Q: What surface does this minibinder cover on its target, Armadillo repeat containing 8 from ray-finned fish?

A: A mostly helical, largely hydrophobic face with charged residues around it. All structures and binding outcomes here come from computation, not measurement.

Q: The target sequence is: LKLLLCHLIDLKFIEACLRCLRTVFISPITPVQLLYTDAAVIPHLMCLLSRSQRTQEYICQIFSHCCKTSEHQTILYNHGAIQNIAHLLNSSSYKVQMQALKFFSVLAYENPQVSITLVNVLVDGELLSQVFVRMMQRDKSIEMQLTAAKCLTYMCRAGAIRTTDNCIVLKVSI

The starting binder is: DELAELLAEAEEEGNPAKVELMGLVMEVEEKFEKIADDDDDVDEDDIKEFVKAAKKLLKKFVEVFDEEAEEEEQ

The two are predicted to dock like this:
Amino acid sequence: LKLLLCHLIDLKFIEACLRCLRTVFISPITPVQLLYTDAAVIPHLMCLLSRSQRTQEYICQIFSHCCKTSEHQTILYNHGAIQNIAHLLNSSSYKVQMQALKFFSVLAYENPQVSITLVNVLVDGELLSQVFVRMMQRDKSIEMQLTAAKCLTYMCRAGAIRTTDNCIVLKVSI
Amino acid sequence: DELAELLAEAEEEGNPAKVELMGLVMEVEEKFEKIADDDDDVDEDDIKEFVKAAKKLLKKFVEVFDEEAEEEEQ
């Protein structure tokens, strides 16, 4: 019974913990290595992405701020970050969409392995590159448009997508 | 304020894991506020205490979630 109360319905409790952890990790005084020291931390955060839009927002912020090196990108990639986060790009929450998009921009930054993997990722049956194109449209915020353009640019520079395929080079050429 | 309400709720439920977690959250936030208020000379000892508190919170948070996952598999 105690564990059921702790596990099942304590979303506000989980969100309070994650809000605090987000504050910790986005602070410039916190060593980002703290996220990676205990191998259990990242898998648990990945699992909590299914709990609410708040947990999704906080966890994407944590991962984005703590993803600084190619080693960090590899660790997050190997824990299934792409699979667990990609569908958030279609969230009904703008904040969740934006945080997921920022995460993909840092995950793909100067990382050909990640960029090539992204080529065949589907979000609700749509290629991820096509999702990024939609997020670049003029009805989106400037921040979203620029971040989506970064994602497409990183994929193009890695050779993962061609400028003449489903790539929207004319819209991306800033 | 919000944290105090969550702590009181956890105490009323008699859930020691929630009580410990809320206490750790409050400790982390208190130590963070001390550092954030001290713009000119951030004491290295205060930073170390903040990081130590954050590590304790993170470890306990994972432990609570591990116990729930194991029981669901049964």

How do they meet?

A: Binder helix 1 lies by target K12 and R19, helix 2 runs from target F13 to I29, and helix 3 covers target L21, V24, V41 and L48. Each mutant changes the running best binder, initially this one.

Q: True or false: L21W+L58Y changes predicted binding very little.

A: False; it deteriorates sharply, with no reliable pose. Binder L21 originally touches target C17, and binder L58 meets target L21 and V41. Large aromatics may crowd these sites.

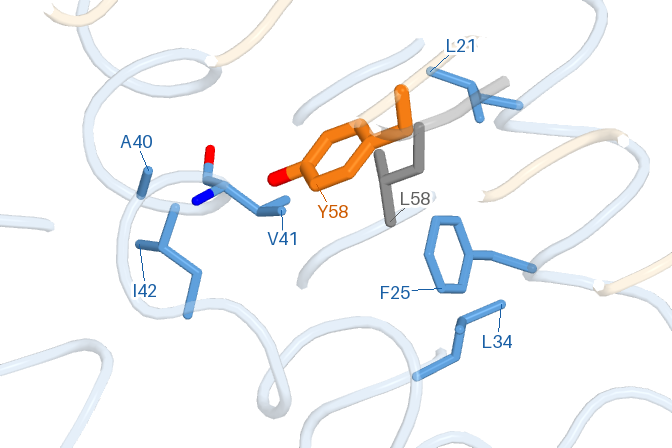
L58Y overlaid on the earlier pose near target L21, F25 and V41, with the old side chain gray, the new one orange and target residues blue. In every panel, a dashed line is a polar contact in that particular model; the text goes by what most predictions agree on, which may be fewer bonds.

Q: In the model, does L6I+A10L tighten or loosen the complex?

A: It tightens it, and this becomes the running best. In helix 1, I6 keeps the contact with target K12 and adds target F13. L10 also reaches that ring, where alanine had no steady contact. Covering it more fully probably helps.

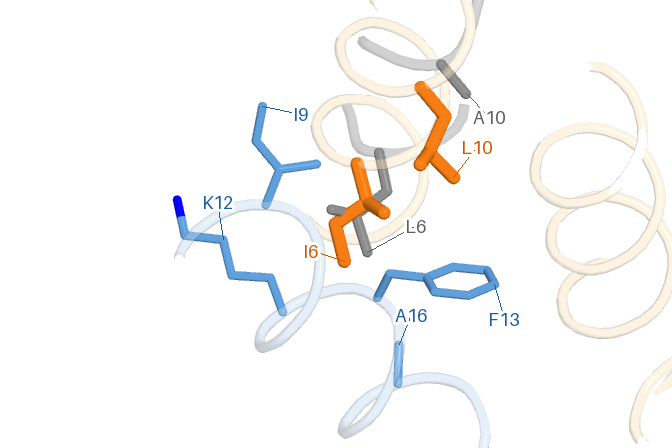
L6I+A10L beside target K12 and F13.

Q: Tell me whether K18R+E29A leaves predicted binding better or worse.

A: Far worse, and the pose becomes uncertain. In helix 2, K18 forms a salt bridge with target D10 and lies against target F13, while E29 touches target C20. Arginine keeps the charge but alters the shape, and alanine shortens the reach; either could matter.

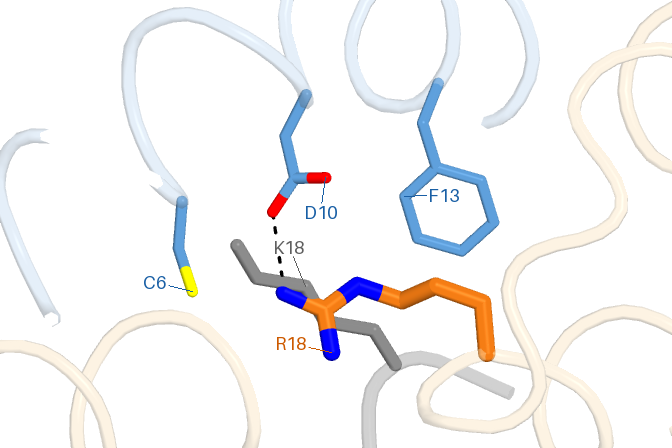
K18R near target D10 and F13.

Q: True or false: F32A+V64A makes little difference to modelled binding.

A: False; it weakens. Helix 2's F32 rests on target T23, which alanine only grazes. Helix 3's V64 meets target F13, where alanine makes no stable contact. Lost packing is the likely cost.

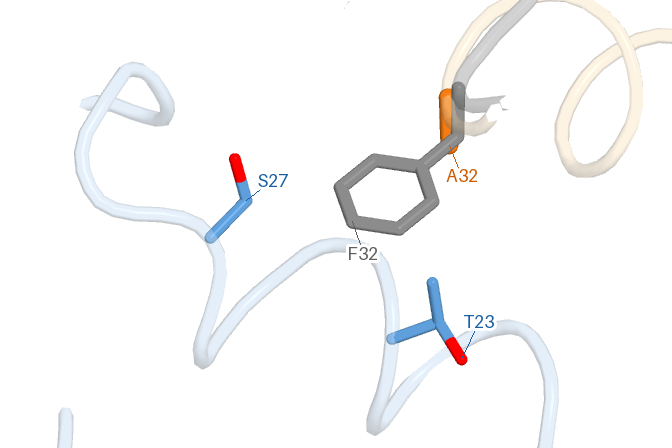
F32A near target T23 and S27.

Q: Does E29D+I47V tighten or loosen the computed complex?

A: It loosens it greatly, leaving no dependable pose. Binder E29 touches target C20, and I47 in helix 3 touches the target's loop residue I29. Each replacement is one carbon smaller and may fall short.

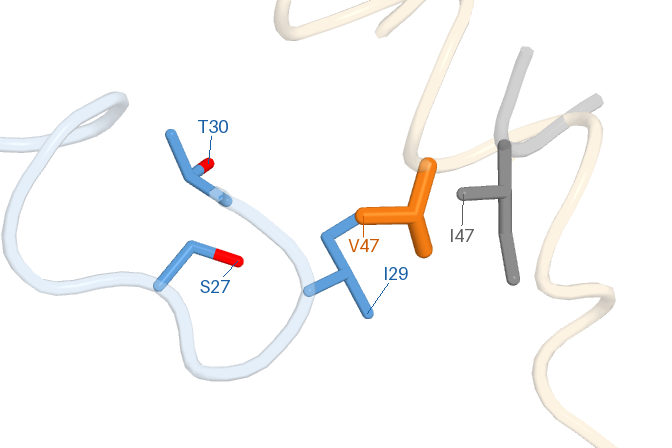
I47V overlaid on the earlier pose near target S27, I29 and T30.

Q: Is binding expected to be better or worse with K18E+F61Y?

A: Much worse; the binder finds no convincing placement. Glutamate puts a negative charge where lysine pairs with target D10. Tyrosine adds a hydroxyl to helix 3's F61, which sits among target L21, H44, L45 and L48. Repulsion and a buried polar group are both plausible penalties.

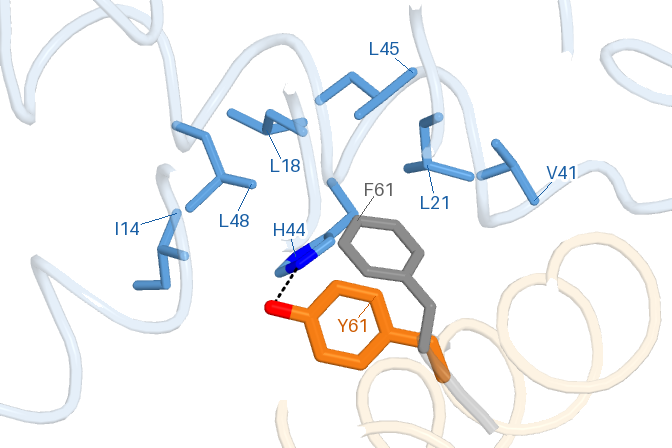
F61Y among target L21, H44, L45 and L48.

Q: True or false: L21M+F50M+L58T+D66V hardly changes predicted binding.

A: True, and the running best stays. Binder M21 retains target F13 and C17. In helix 3, M50 keeps target I29 but loses V24, and T58 holds only target V41, giving up L21, F25 and L34. V66 trades a hydrogen bond to target H44 for packing. Gains elsewhere, including a salt bridge from binder E29 to target R19, may compensate.

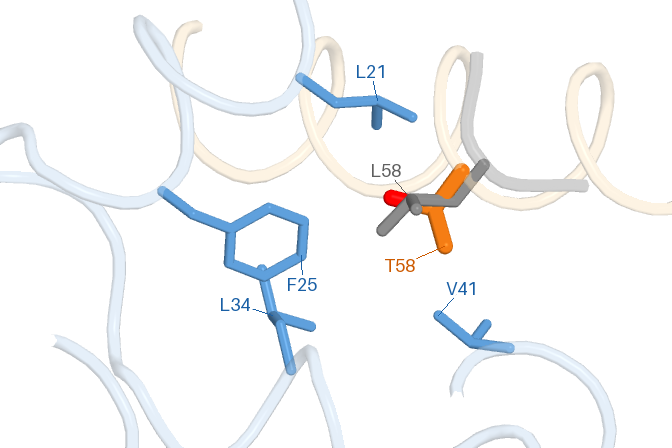
L58T near target L21, F25, L34 and V41.

Q: In the model, does I6Y+E9I+V25L+V62W tighten or loosen the complex?

A: It loosens it severely, and no pose can be trusted. Beforehand, binder I6 meets target K12 and F13, binder E9 target I9, binder V25 target C17 and C20, and binder V62 target A40 and V41. Added bulk could obstruct the fit, but no single change can be blamed.

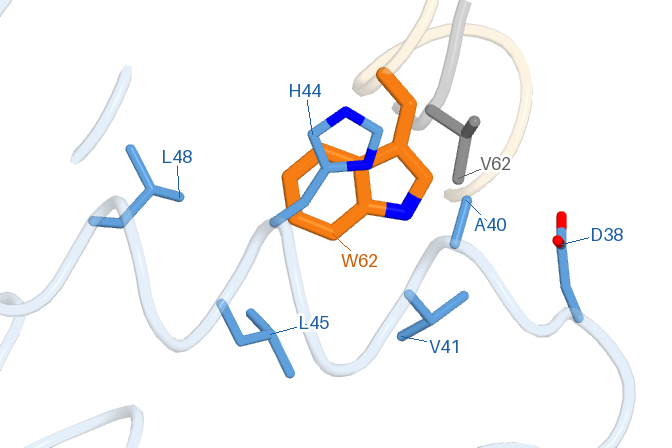
V62W near target A40, V41 and H44.

Q: Tell me whether K18A+V28A+E29N+F50L makes modelled binding better or worse.

A: Far worse, with the placement unresolved. Alanine cannot form binder K18's salt bridge to target D10. Binder V28 and E29 both touch target C20, and binder F50 covers target V24 and I29. Shrinking all four probably removes too much support.

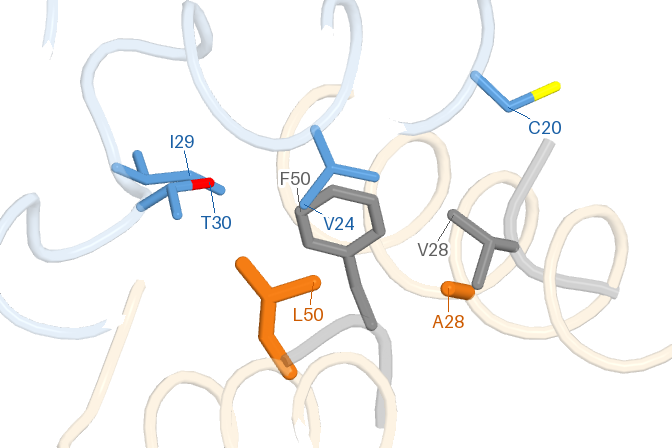
F50L and V28A near target C20, V24 and I29.

Q: True or false: F61I+V64F leaves predicted binding much as it is.

A: False; it falls steeply. Binder I61 keeps target L21 but loses H44, L45 and L48, suggesting that isoleucine cannot fill the ring's place. Binder F64 touches target F13 as valine does, while binder I6 and F65 lose that contact.

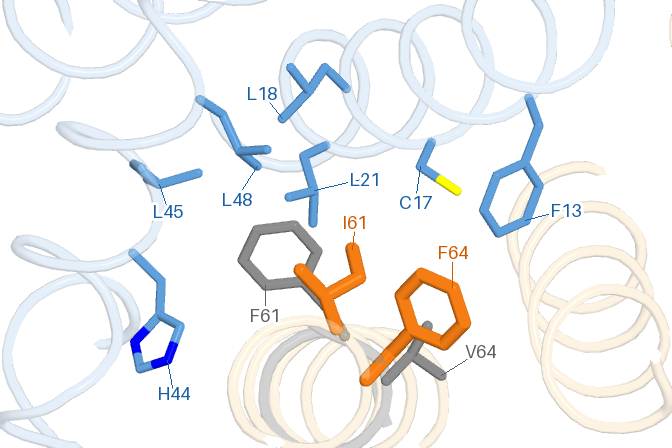
F61I+V64F near target F13, L21, L45 and L48.

Q: Does M22I+V62W tighten or loosen the modelled complex?

A: It loosens it greatly, with no credible pose. Helix 2's flexible M22, which lies on target F13, becomes a stiffer, branched residue. Tryptophan again replaces the small valine against target A40 and V41, where room may be limited, though neither mutant isolates it.

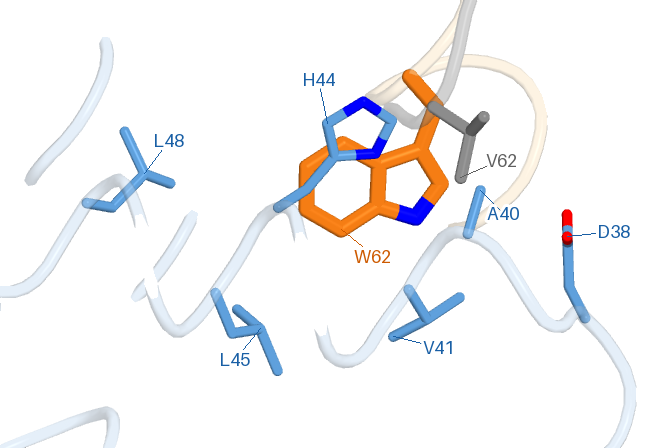
V62W beside target D38, A40 and V41.

Q: Does F32H+F65M leave predicted binding better or worse?

A: Better, so both changes carry forward. Binder H32 keeps the contact with target T23, and a more polar ring may suit that threonine. In helix 3, M65 retains target I14 and L48 and swaps F13 for H44, perhaps aided by its flexibility. The contacts do not show which change matters more.

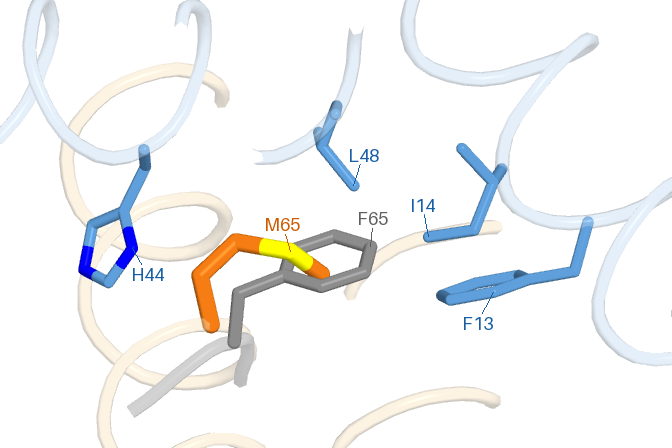
F65M among target F13, I14, H44 and L48.

Q: True or false: E2Q+A54W has little effect on computed binding.

A: False; it deteriorates badly, leaving the pose in doubt. Glutamine removes the charge behind binder E2's salt bridge to target R19. Tryptophan probably needs more space than helix 3's A54 has against target V24.

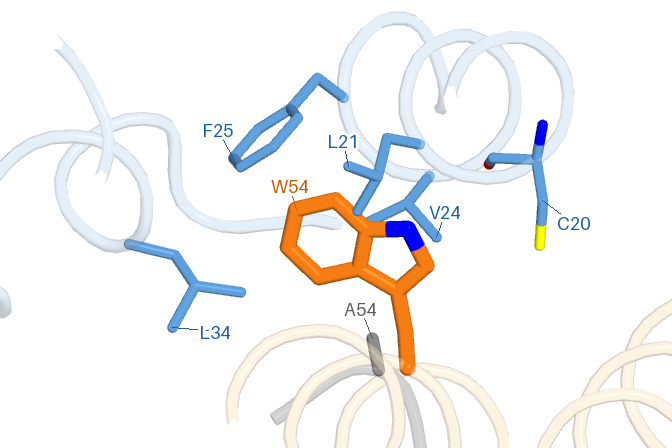
A54W overlaid on the earlier pose near target L21, V24 and F25.

Q: In the model, does L3N+E9A+D66A+E68M tighten or loosen the complex?

A: It tightens it, giving a new running best. Binder N3 hydrogen-bonds to target R19, which leucine only brushes. Binder A9 still touches target I9, while A66 loses the hydrogen bond to target H44. Binder M68 replaces a negative charge near target D10 and lies against target D10, F13 and I14. Better packing and the new bond plausibly help, although binder E13 now brings its own negative charge near D10.

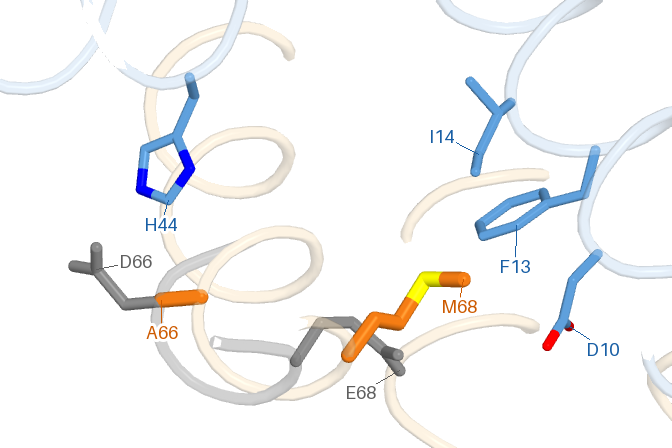
E68M and D66A near target D10, F13, I14 and H44.

Q: Tell me whether V25S+F61Y leaves predicted binding better or worse.

A: Far worse. Binder S25 keeps target C20 but loses C17. Binder Y61 keeps target L21, L45 and L48 but loses C17 and L18. Both bring hydroxyls to a hydrophobic surface, a likely cost.

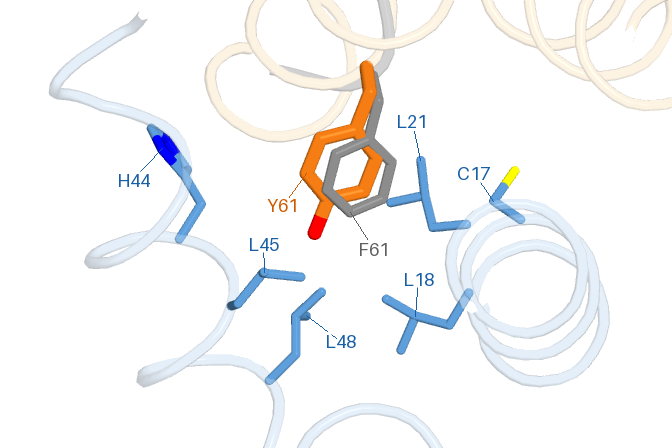
F61Y near target C17, L18, L21 and L48.

Q: Which design is best overall?

A: The one carrying L3N+L6I+E9A+A10L+F32H+F65M+D66A+E68M. It is predicted to bind far better than the start, with a confidently modelled interface.

Its sequence is: DENAEILAALEEEGNPAKVELMGLVMEVEEKHEKIADDDDDVDEDDIKEFVKAAKKLLKKFVEVMAEMAEEEEQ

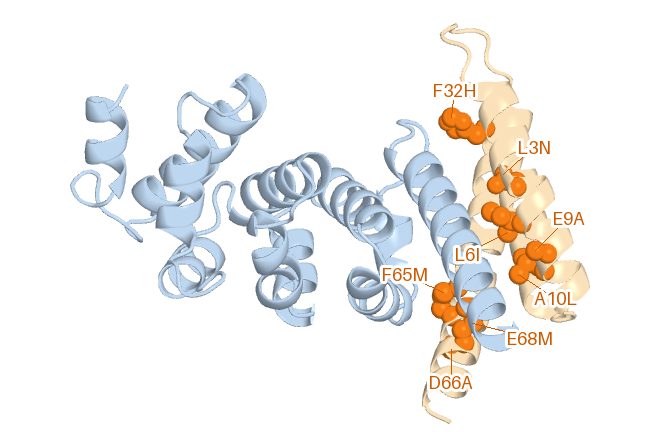
The final complex, with the target pale blue, the binder pale orange and side chains that differ from the start as orange spheres.

Q: What does this target want from a binder?

A: The predictions favor hydrophobic cover around target F13 and I14, from binder I6, L10, M22, V64, M65 and M68. They favor phenylalanine at binder 61 among the target's leucines, and compact nonpolar residues at binder 25, 54 and 62. At the edges, they favor binder K18 by target D10, binder N3 and E29 by target R19, and a ring at binder 32 by target T23.

Since the changes come in groups, each preference is an inference. The predictions argue against tryptophan at binder 21, 54 or 62, hydroxyls at 25 or 61, and replacing K18 or shortening E29.